The target is a DNA-binding ferritin-like protein from Lactobacillus. The site is a mostly helical surface with adjoining loops, where aromatic and aliphatic side chains lie among charged ones.

Target sequence: MAYPKTEQALNQIVADLTQAHMVVHQHHWYMLGHRFIKLHFYLDKVMAELADQQDTVAERLIEINGSPISTYEEVLDATKIPDQKGSWDLSMDERFQIILDAYKTIRDDYEEGIKVSAAEGDDSTNDMLIEFHTAVEKRIWLLAAELGQRPGAGE

The starting design is a 69-residue minibinder that meets the site with two helices: GDSAAERRRRRERRQRRRRQLLDSLAELEMFYDMSDDPAKKALLAELMAEVQAQIDQVDAEDAEDARRQ

Structure prediction before any mutation:
């Protein structure tokens, strides 16, 4: 294998992007309150970003001769993001904190991928992961702002 | 010296950055409108002002390049 640590890092990212997408979708379904229509557009945008990154990362993994995680069992076995049942009893802030925490896990996954792809000399993967890391940091900034926090608060 | 290709690339980068800033501003405005917490509204207002200042800077750069043509 030309890039074994890079392949492993990409599959971790695929797993956590897949789990995060379901987490965001769940809160989209379980959200209560009269502001829910605006939040539908927002969470649809968040889900679309996660799906685009998932597809791109999985395709890159194939391009470097890896095999992407592609079943629910594989995702649950690999994900670092909690698998919890939906609840009607969470506030908007509690839901946004859960989504922010998932994004911080994904940010950390991208940082590991950047480190290992650089070390293995996979410059094309490294460049892609840096671009997505930047996008994830912007999303973290916006999610933290909704919670009344600056990025990096509580880290 | 400033070629036509250089001006075009610089203008395109500014336009892309401007669109990204407008997107961020719209999201902050949504969070501001949704919040009932004065401390959150104050932070969101501060962040919106920071983003607006960056939009104003992009527009100033755009106007300066137009004057140099």
């Amino acid at each position: 294998m030309a890039y074994p640590k890079t392949e492993q890092a990409l599959n971790q990212i695929v797993a956590d992007l897949t789990q995060a997408h379901m987490v965001v979708h769940q809160h989209h379904w379980y959200m209560l309150g009269h502001r829910f229509i605006k939040l539908h557009f927002y969470l649809d945008k968040v889900m679309a970003e996660l799906a685009d990154q998932q597809d791109t990362v999985a395709e890159r993994l194939i391009e470097i001769n890896g095999s992407p995680i592609s079943t629910y069992e594989e995702v649950l076995d690999a994900t670092k993001i909690p698998d919890q049942k939906g609840s009607w009893d969470l506030s908007m802030d509690e839901r946004f904190q859960i989504i922010l925490d998932a994004y911080k896990t994904i940010r950390d996954d991208y940082e590991e991928g950047i480190k290992v792809s650089a070390a293995e000399g996979d410059d094309s993967t490294n460049d892609m992961l840096i671009e997505f890391h930047t996008a994830v940091e912007k999303r973290i900034w916006l999610l933290a702002a909704e919670l009344g926090q600056r990025p990096g608060a509580g880290e | 010296g400033d070629s036509a290709a250089e001006r075009r690339r610089r203008r395109e980068r500014r336009q892309r950055r401007r669109r990204q800033l407008l997107d961020s501003l719209a999201e902050l405005e949504m969070f501001y409108d949704m919040s009932d917490d004065p401390a959150k509204k104050a932070l969101l207002a501060e962040l919106m002002a920071e983003v607006q200042a960056q939009i104003d800077q992009v527009d100033a750069e755009d106007a300066e390049d137009a004057r140099r043509q």

The site includes target residues K38, L39 and Y42, the group M92, D93 and F96, and much of the stretch from K138 to R150. All structures, and all gains, losses and ties in binding, are computed rather than measured. Each step edits the incumbent, the best design so far.

## Step 1: R67A

Binder R67, near the end of helix 2, has no steady contact with the target. The binder bearing R67A is predicted to stick about as well as the incumbent. Alanine makes no steady contact either, which probably explains the tie. The starting design remains the incumbent.

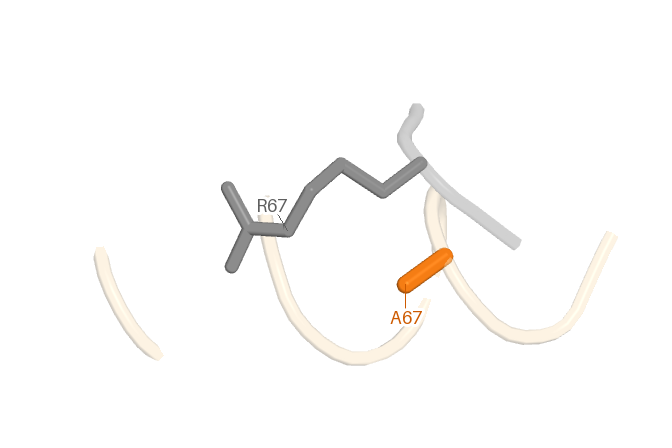
R67A, with the old side chain gray and the new one orange; target residues, blue in close-ups, are too distant to be drawn here. In every panel, a dashed line is a polar contact in that particular model; the text counts only contacts that most of the models share.

## Step 2: F31R and D33Y

Both edits fall in helix 1, where F31 rests against target Y42, F96, L142 and E146, and D33 only grazes target K38. Set against the incumbent, the pair is computed to bind far worse. The variant cannot be placed reliably on the target and is dropped. A charge in a largely hydrophobic patch is a plausible cause, but the two edits cannot be separated.

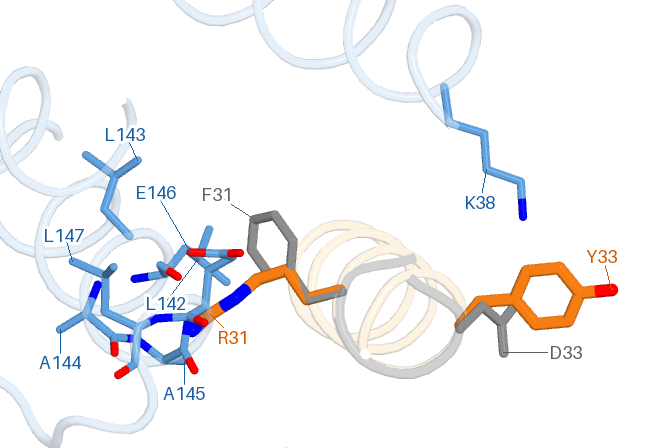
F31R and D33Y laid onto the incumbent's pose, with target K38 and L142 through L147.

## Step 3: S24N and E50Y

S24 in helix 1 brushes target K138 and L142, while E50 in helix 2 forms a salt bridge with target R150. S24N with E50Y is expected to make a looser binder than the incumbent. No dependable binding arrangement emerges, and neither edit is kept. Removing a charge partner of target R150 may contribute, though the share of each edit is unknown.

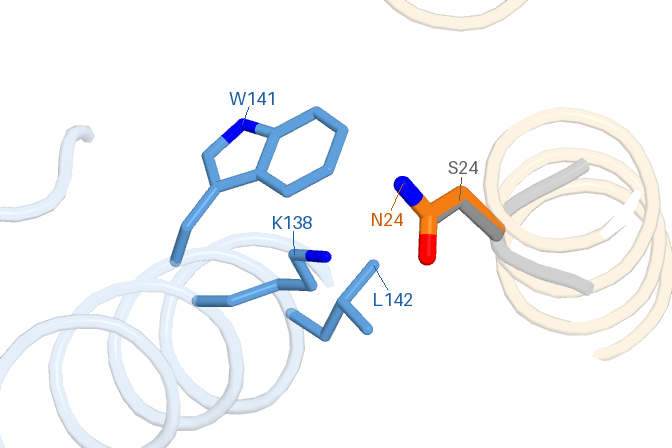
S24N beside target K138, W141 and L142.

## Step 4: F31S

This edit puts a small polar side chain in place of the ring that lies against target Y42, F96, L142 and E146. For F31S, the predicted binding verdict is unfavorable. Serine touches only target E146, to which it hydrogen-bonds. Helix 1 picks up contacts elsewhere, but binder K40 loses its salt bridge with target D93. The gains apparently do not make up for the ring, and the incumbent stands.

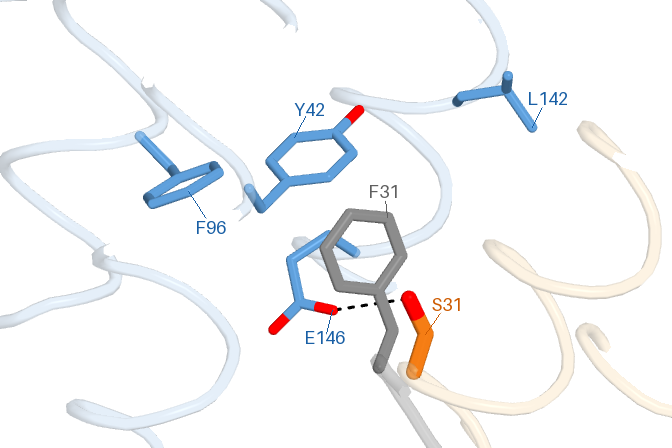
F31S among target Y42, F96, L142 and E146.

## Step 5: K40F and E46K

In helix 2, K40 pairs with target D93, hydrogen-bonds to the backbone of target E146 and lies against L147 and G148. Binder E46 pairs with target R150. The binder bearing K40F and E46K is predicted to stick far worse than the incumbent. Its placement is uncertain, and it is discarded. Either edit could be responsible: phenylalanine cannot make lysine's polar bonds, and K46 may repel target R150.

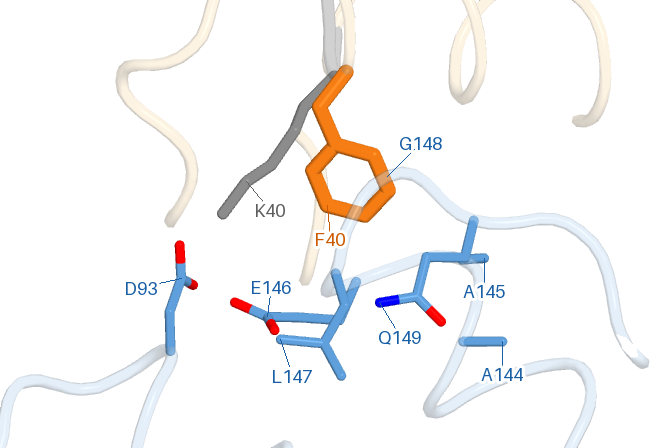
K40F laid onto the incumbent's pose, with target D93 and A144 through Q149.

## Step 6: E27V

E27 in helix 1 forms salt bridges with target K45 and R139 and touches L142. Compared with the incumbent, E27V comes out better in predicted binding. Valine gives up both bridges and sits against target Y42 and L142. A compact nonpolar group probably suits these neighbors, whereas salt bridges often yield little once the cost of shedding water is paid. The variant becomes the incumbent.

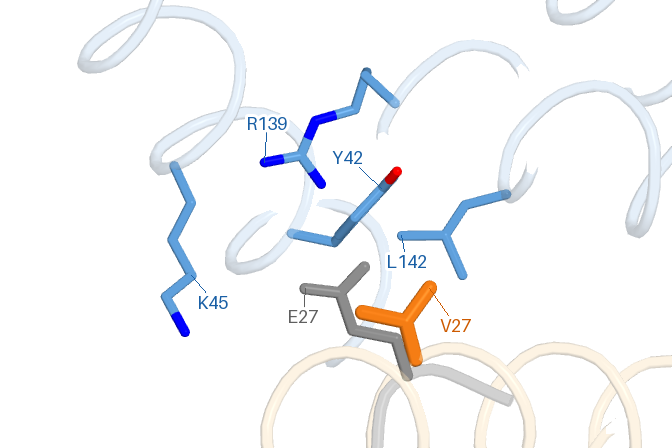
E27V with target Y42, K45, R139 and L142.

## Step 7: K40R and L47Q

Binder K40 links target D93 to the E146 backbone and lies along E146 to G148. Further along helix 2, L47 rests on target W141 and A145. Together, K40R and L47Q are expected to make a tighter binder than the incumbent.

R40 preserves both polar bonds, while Q47 only skims target W141, A145, Q149 and R150. Binder S24 gains contact with target W141, though binder M34 loses a backbone hydrogen bond to target R35. Arginine's broad charged group may span its partners more comfortably, but neither edit is tested alone. Both are carried forward.

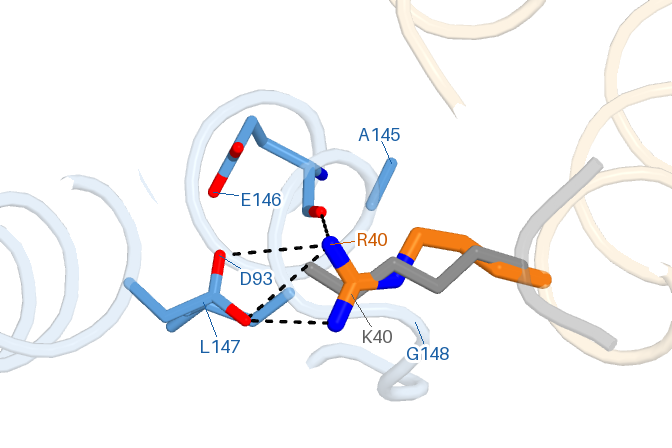
K40R with target D93 and A145 through G148.

## Step 8: L43F

In the incumbent, L43 of helix 2 rests only on target G148. For L43F, the computed binding verdict is favorable. The ring spreads across target A145, G148, Q149 and R150. Its flat face probably covers this helix end and loop well enough to outweigh two losses, the bridge from binder E46 to target R150 and the contact of binder F31 with target L39. The edit joins the incumbent.

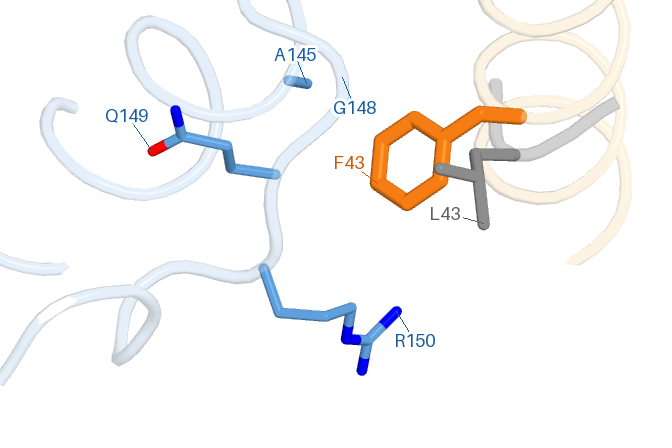
L43F against target A145, G148, Q149 and R150.

## Step 9: F43L and Q54M

F43L restores leucine where the ring covers target A145 and G148 to R150, and Q54M alters a helix 2 residue with no lasting target contact. The binder bearing both is predicted to stick worse than the incumbent. Leucine reaches only target G148 and Q149, although the two contacts lost in step 8 return. M54 stays clear of the target, so the missing ring is the likelier cause. Neither edit is kept.

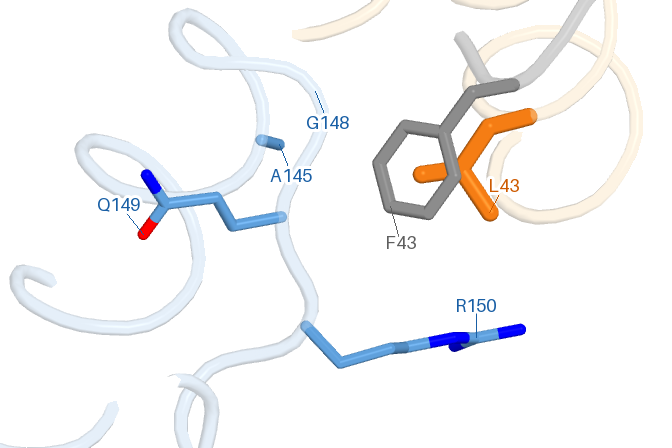
F43L against target A145, G148, Q149 and R150.

## Step 10: F31V

Binder F31 now touches target Y42, F96 and E146, and F31V substitutes a smaller, branched hydrophobe. Set against the incumbent, it is computed to bind far worse. Valine retains only target E146. Binder M34 shifts from target F36 and M92 toward R35 and K38, and binder R40 comes near the like charge of target R35. An underfilled patch seems to disturb the surrounding interface, and F31 stays.

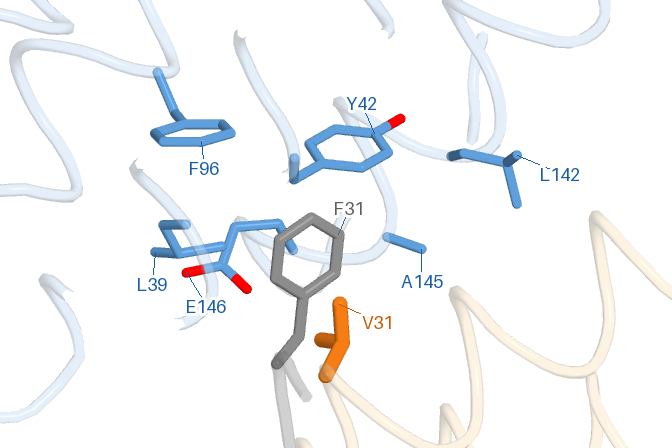
F31V with target L39, Y42, F96, L142, A145 and E146.

## Step 11: F31L

F31L offers a longer aliphatic side chain in place of the same ring on target Y42, F96 and E146. It is expected to make a far looser binder than the incumbent. Leucine also touches only target E146, and binder M34 and R40 change neighbors as they do with valine. Hydrophobic character alone appears insufficient here, and the edit is dropped.

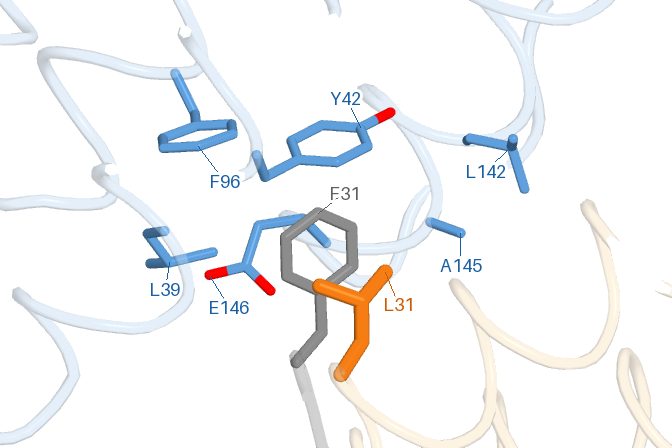
F31L with target L39, Y42, F96, L142, A145 and E146.

## Step 12: R40M

Binder R40 bonds to target D93 and the E146 backbone while lying along E146 to G148. For R40M, which keeps a long flexible chain but removes the charge, the predicted verdict is strongly unfavorable. The variant has no reliable placement. Methionine can supply neither polar bond, which suggests that length alone is not enough. R40 is retained.

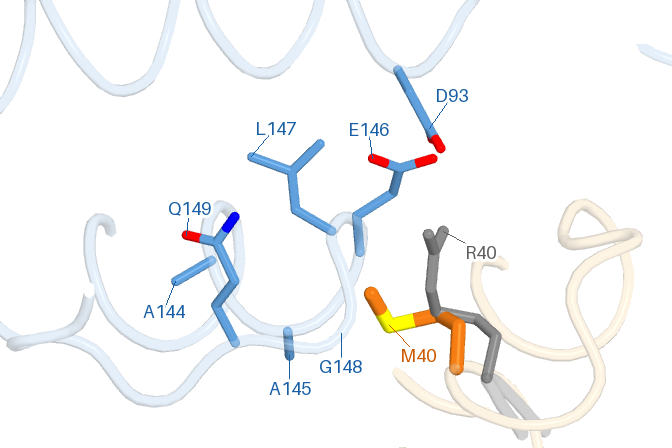
R40M laid onto the incumbent's pose, with target D93 and A144 through Q149.

## Step 13: F43Y and L44A

Binder F43 covers target A145 and G148 to R150, and its helix 2 neighbor L44 touches target A145. The binder bearing F43Y and L44A is predicted to stick worse than the incumbent. Tyrosine keeps the ring's contacts and adds hydrogen bonds to the backbone of target Q149 and R150. A44 falls out of contact, and binder R40 loses some packing. The gap left by leucine may outweigh the new bonds, though tyrosine could carry its own cost. The incumbent stands.

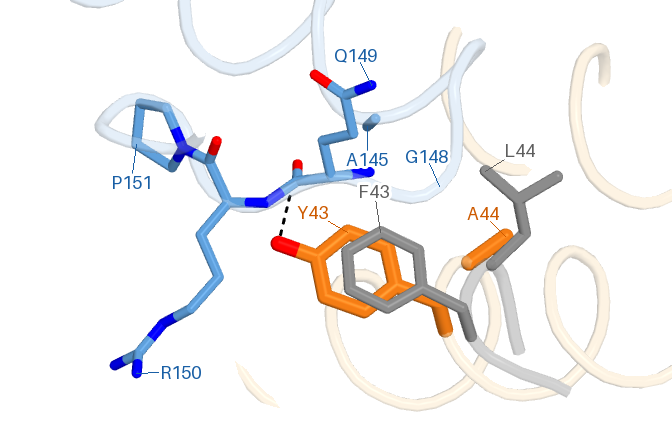
F43Y and L44A with target A145 and G148 through P151.

## Step 14: F31S

Serine again replaces the ring on target Y42, F96 and E146, this time in the design carrying the edits of steps 6 to 8. Compared with the incumbent, it comes out far worse in predicted binding. S31 makes only a hydrogen bond to target E146, and the shifts seen with valine and leucine recur. This common pattern points to loss of the ring as the cause, and F31 stays.

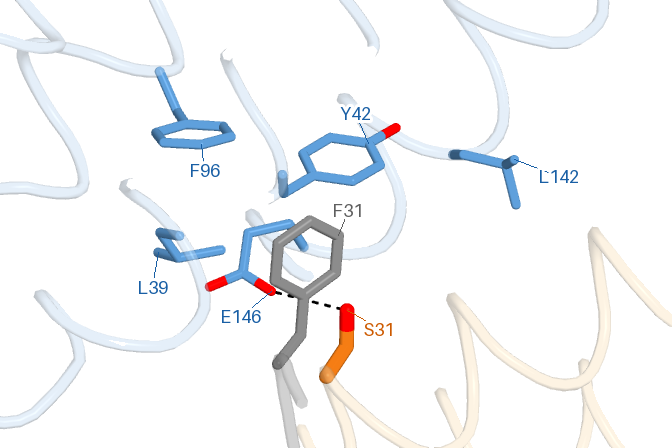
F31S with target L39, Y42, F96, L142 and E146.

## Step 15: L28F

L28 in helix 1 lies against target W141 and L142. L28F is expected to make a looser binder than the incumbent. Phenylalanine keeps both partners and also reaches target A145, so the contacts do not explain the decline. The edit is not carried forward.

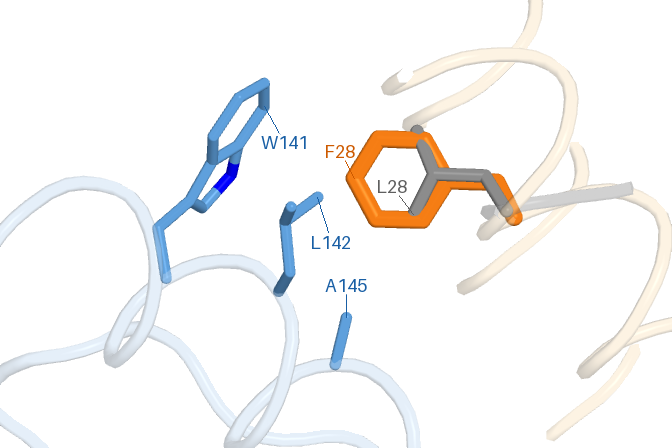
L28F beside target W141, L142 and A145.

## Step 16: L44F

This edit enlarges the helix 2 leucine that touches target A145. For L44F, the computed binding verdict is strongly unfavorable. The new ring touches target A145 and E146, but binder F31 loses target F96, binder M30 loses target L39, and binder M34 loses target F36. The added bulk probably displaces helix 1 from its seat. L44 is retained.

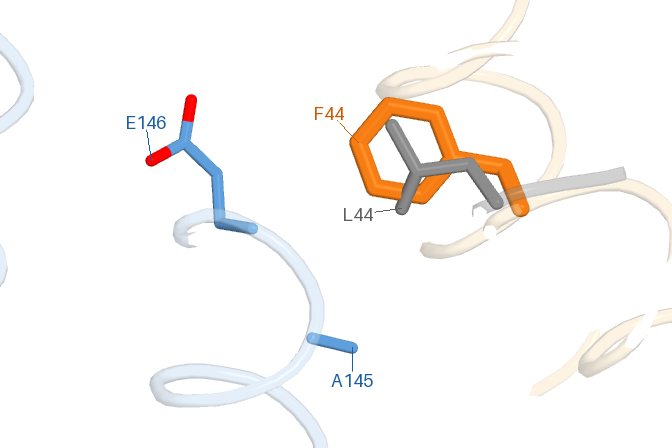
L44F beside target A145 and E146.

## Step 17: F31M and F43Y

Two binder rings change: F31, on target Y42, F96 and E146, and F43, on target A145 and G148 to R150. The binder bearing F31M and F43Y is predicted to stick far worse than the incumbent. M31 keeps target Y42 and E146 but misses F96, and binder M34 again leaves target F36 and M92. Y43 holds its contacts and hydrogen-bonds to the target Q149 backbone. The resemblance to other F31 variants suggests a cost from methionine, although neither edit is isolated. Both are dropped.

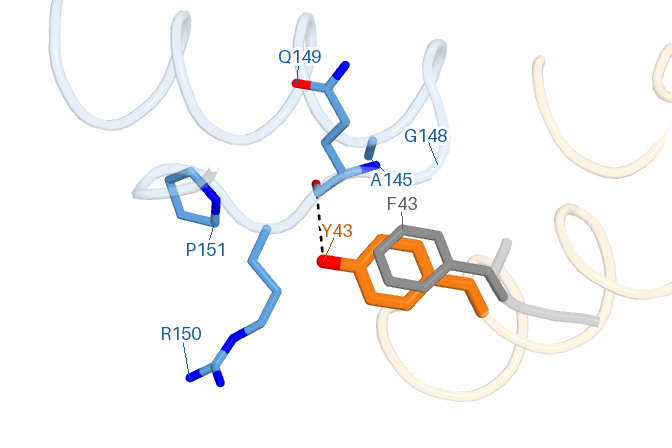
F43Y with target A145 and G148 through P151.

## Step 18: R40W

R40W places a large aromatic group where arginine bonds to target D93 and the E146 backbone. Set against the incumbent, it is computed to bind far worse. No trustworthy bound arrangement is found, as with the other variants lacking a positive charge here. Loss of the polar link is a likely reason, perhaps compounded by bulk, and the incumbent stands.

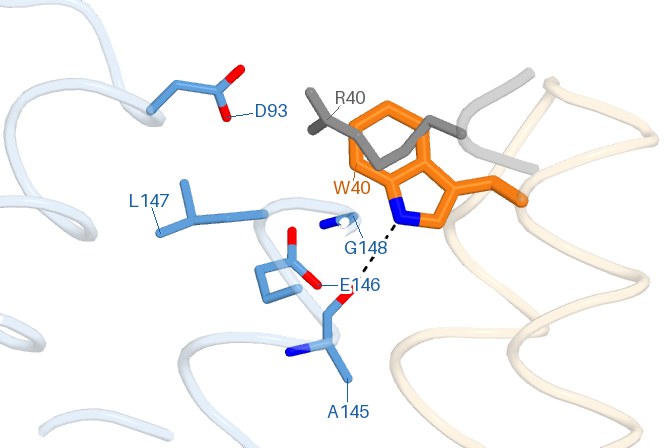
R40W with target D93 and A145 through G148.

## The final design

The best design is the incumbent from step 8, which carries E27V, K40R, L43F and L47Q. It is predicted to bind far better than the starting design, and its interface is modelled with confidence.

Final sequence: GDSAAERRRRRERRQRRRRQLLDSLAVLEMFYDMSDDPARKAFLAEQMAEVQAQIDQVDAEDAEDARRQ

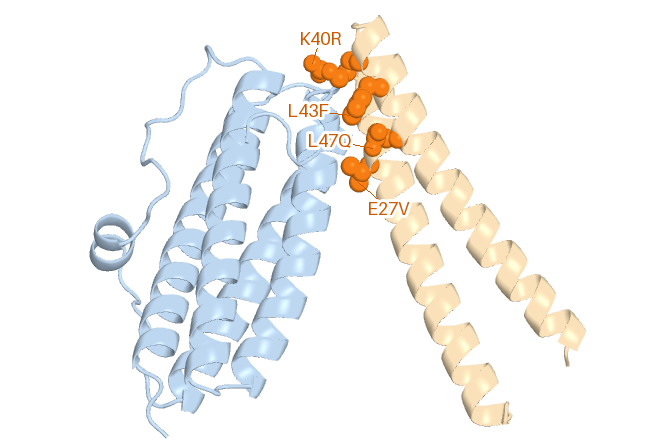
The whole final complex, with the target pale blue, the binder pale orange and the side chains that differ from the start as orange spheres.

## What this target wants from a binder

The predictions favor two anchors on the binder. One is phenylalanine at position 31, set against target Y42, F96 and E146. The other is a long, positively charged side chain at position 40, linking target D93 to the E146 backbone. Lysine and arginine both make that link, and arginine's advantage is seen only together with L47Q.

Around these anchors, the predictions favor a compact hydrophobe at binder position 27, against target Y42 and L142, and phenylalanine at 43, across the target loop from G148 to R150. Leucine is preferred to phenylalanine at 28 and especially at 44. In the final model, binder M30 and M34 cover the surface around target L39, binder S24, Q47 and V51 meet target W141, and binder E50 pairs with target R150, though none of these is tested alone.

The changes to avoid are removing the ring at binder position 31, removing the charge at 40, and adding bulk at 28 or 44. Extra contacts or hydrogen bonds do not by themselves improve predicted binding, particularly when they come at the expense of an anchor's packing.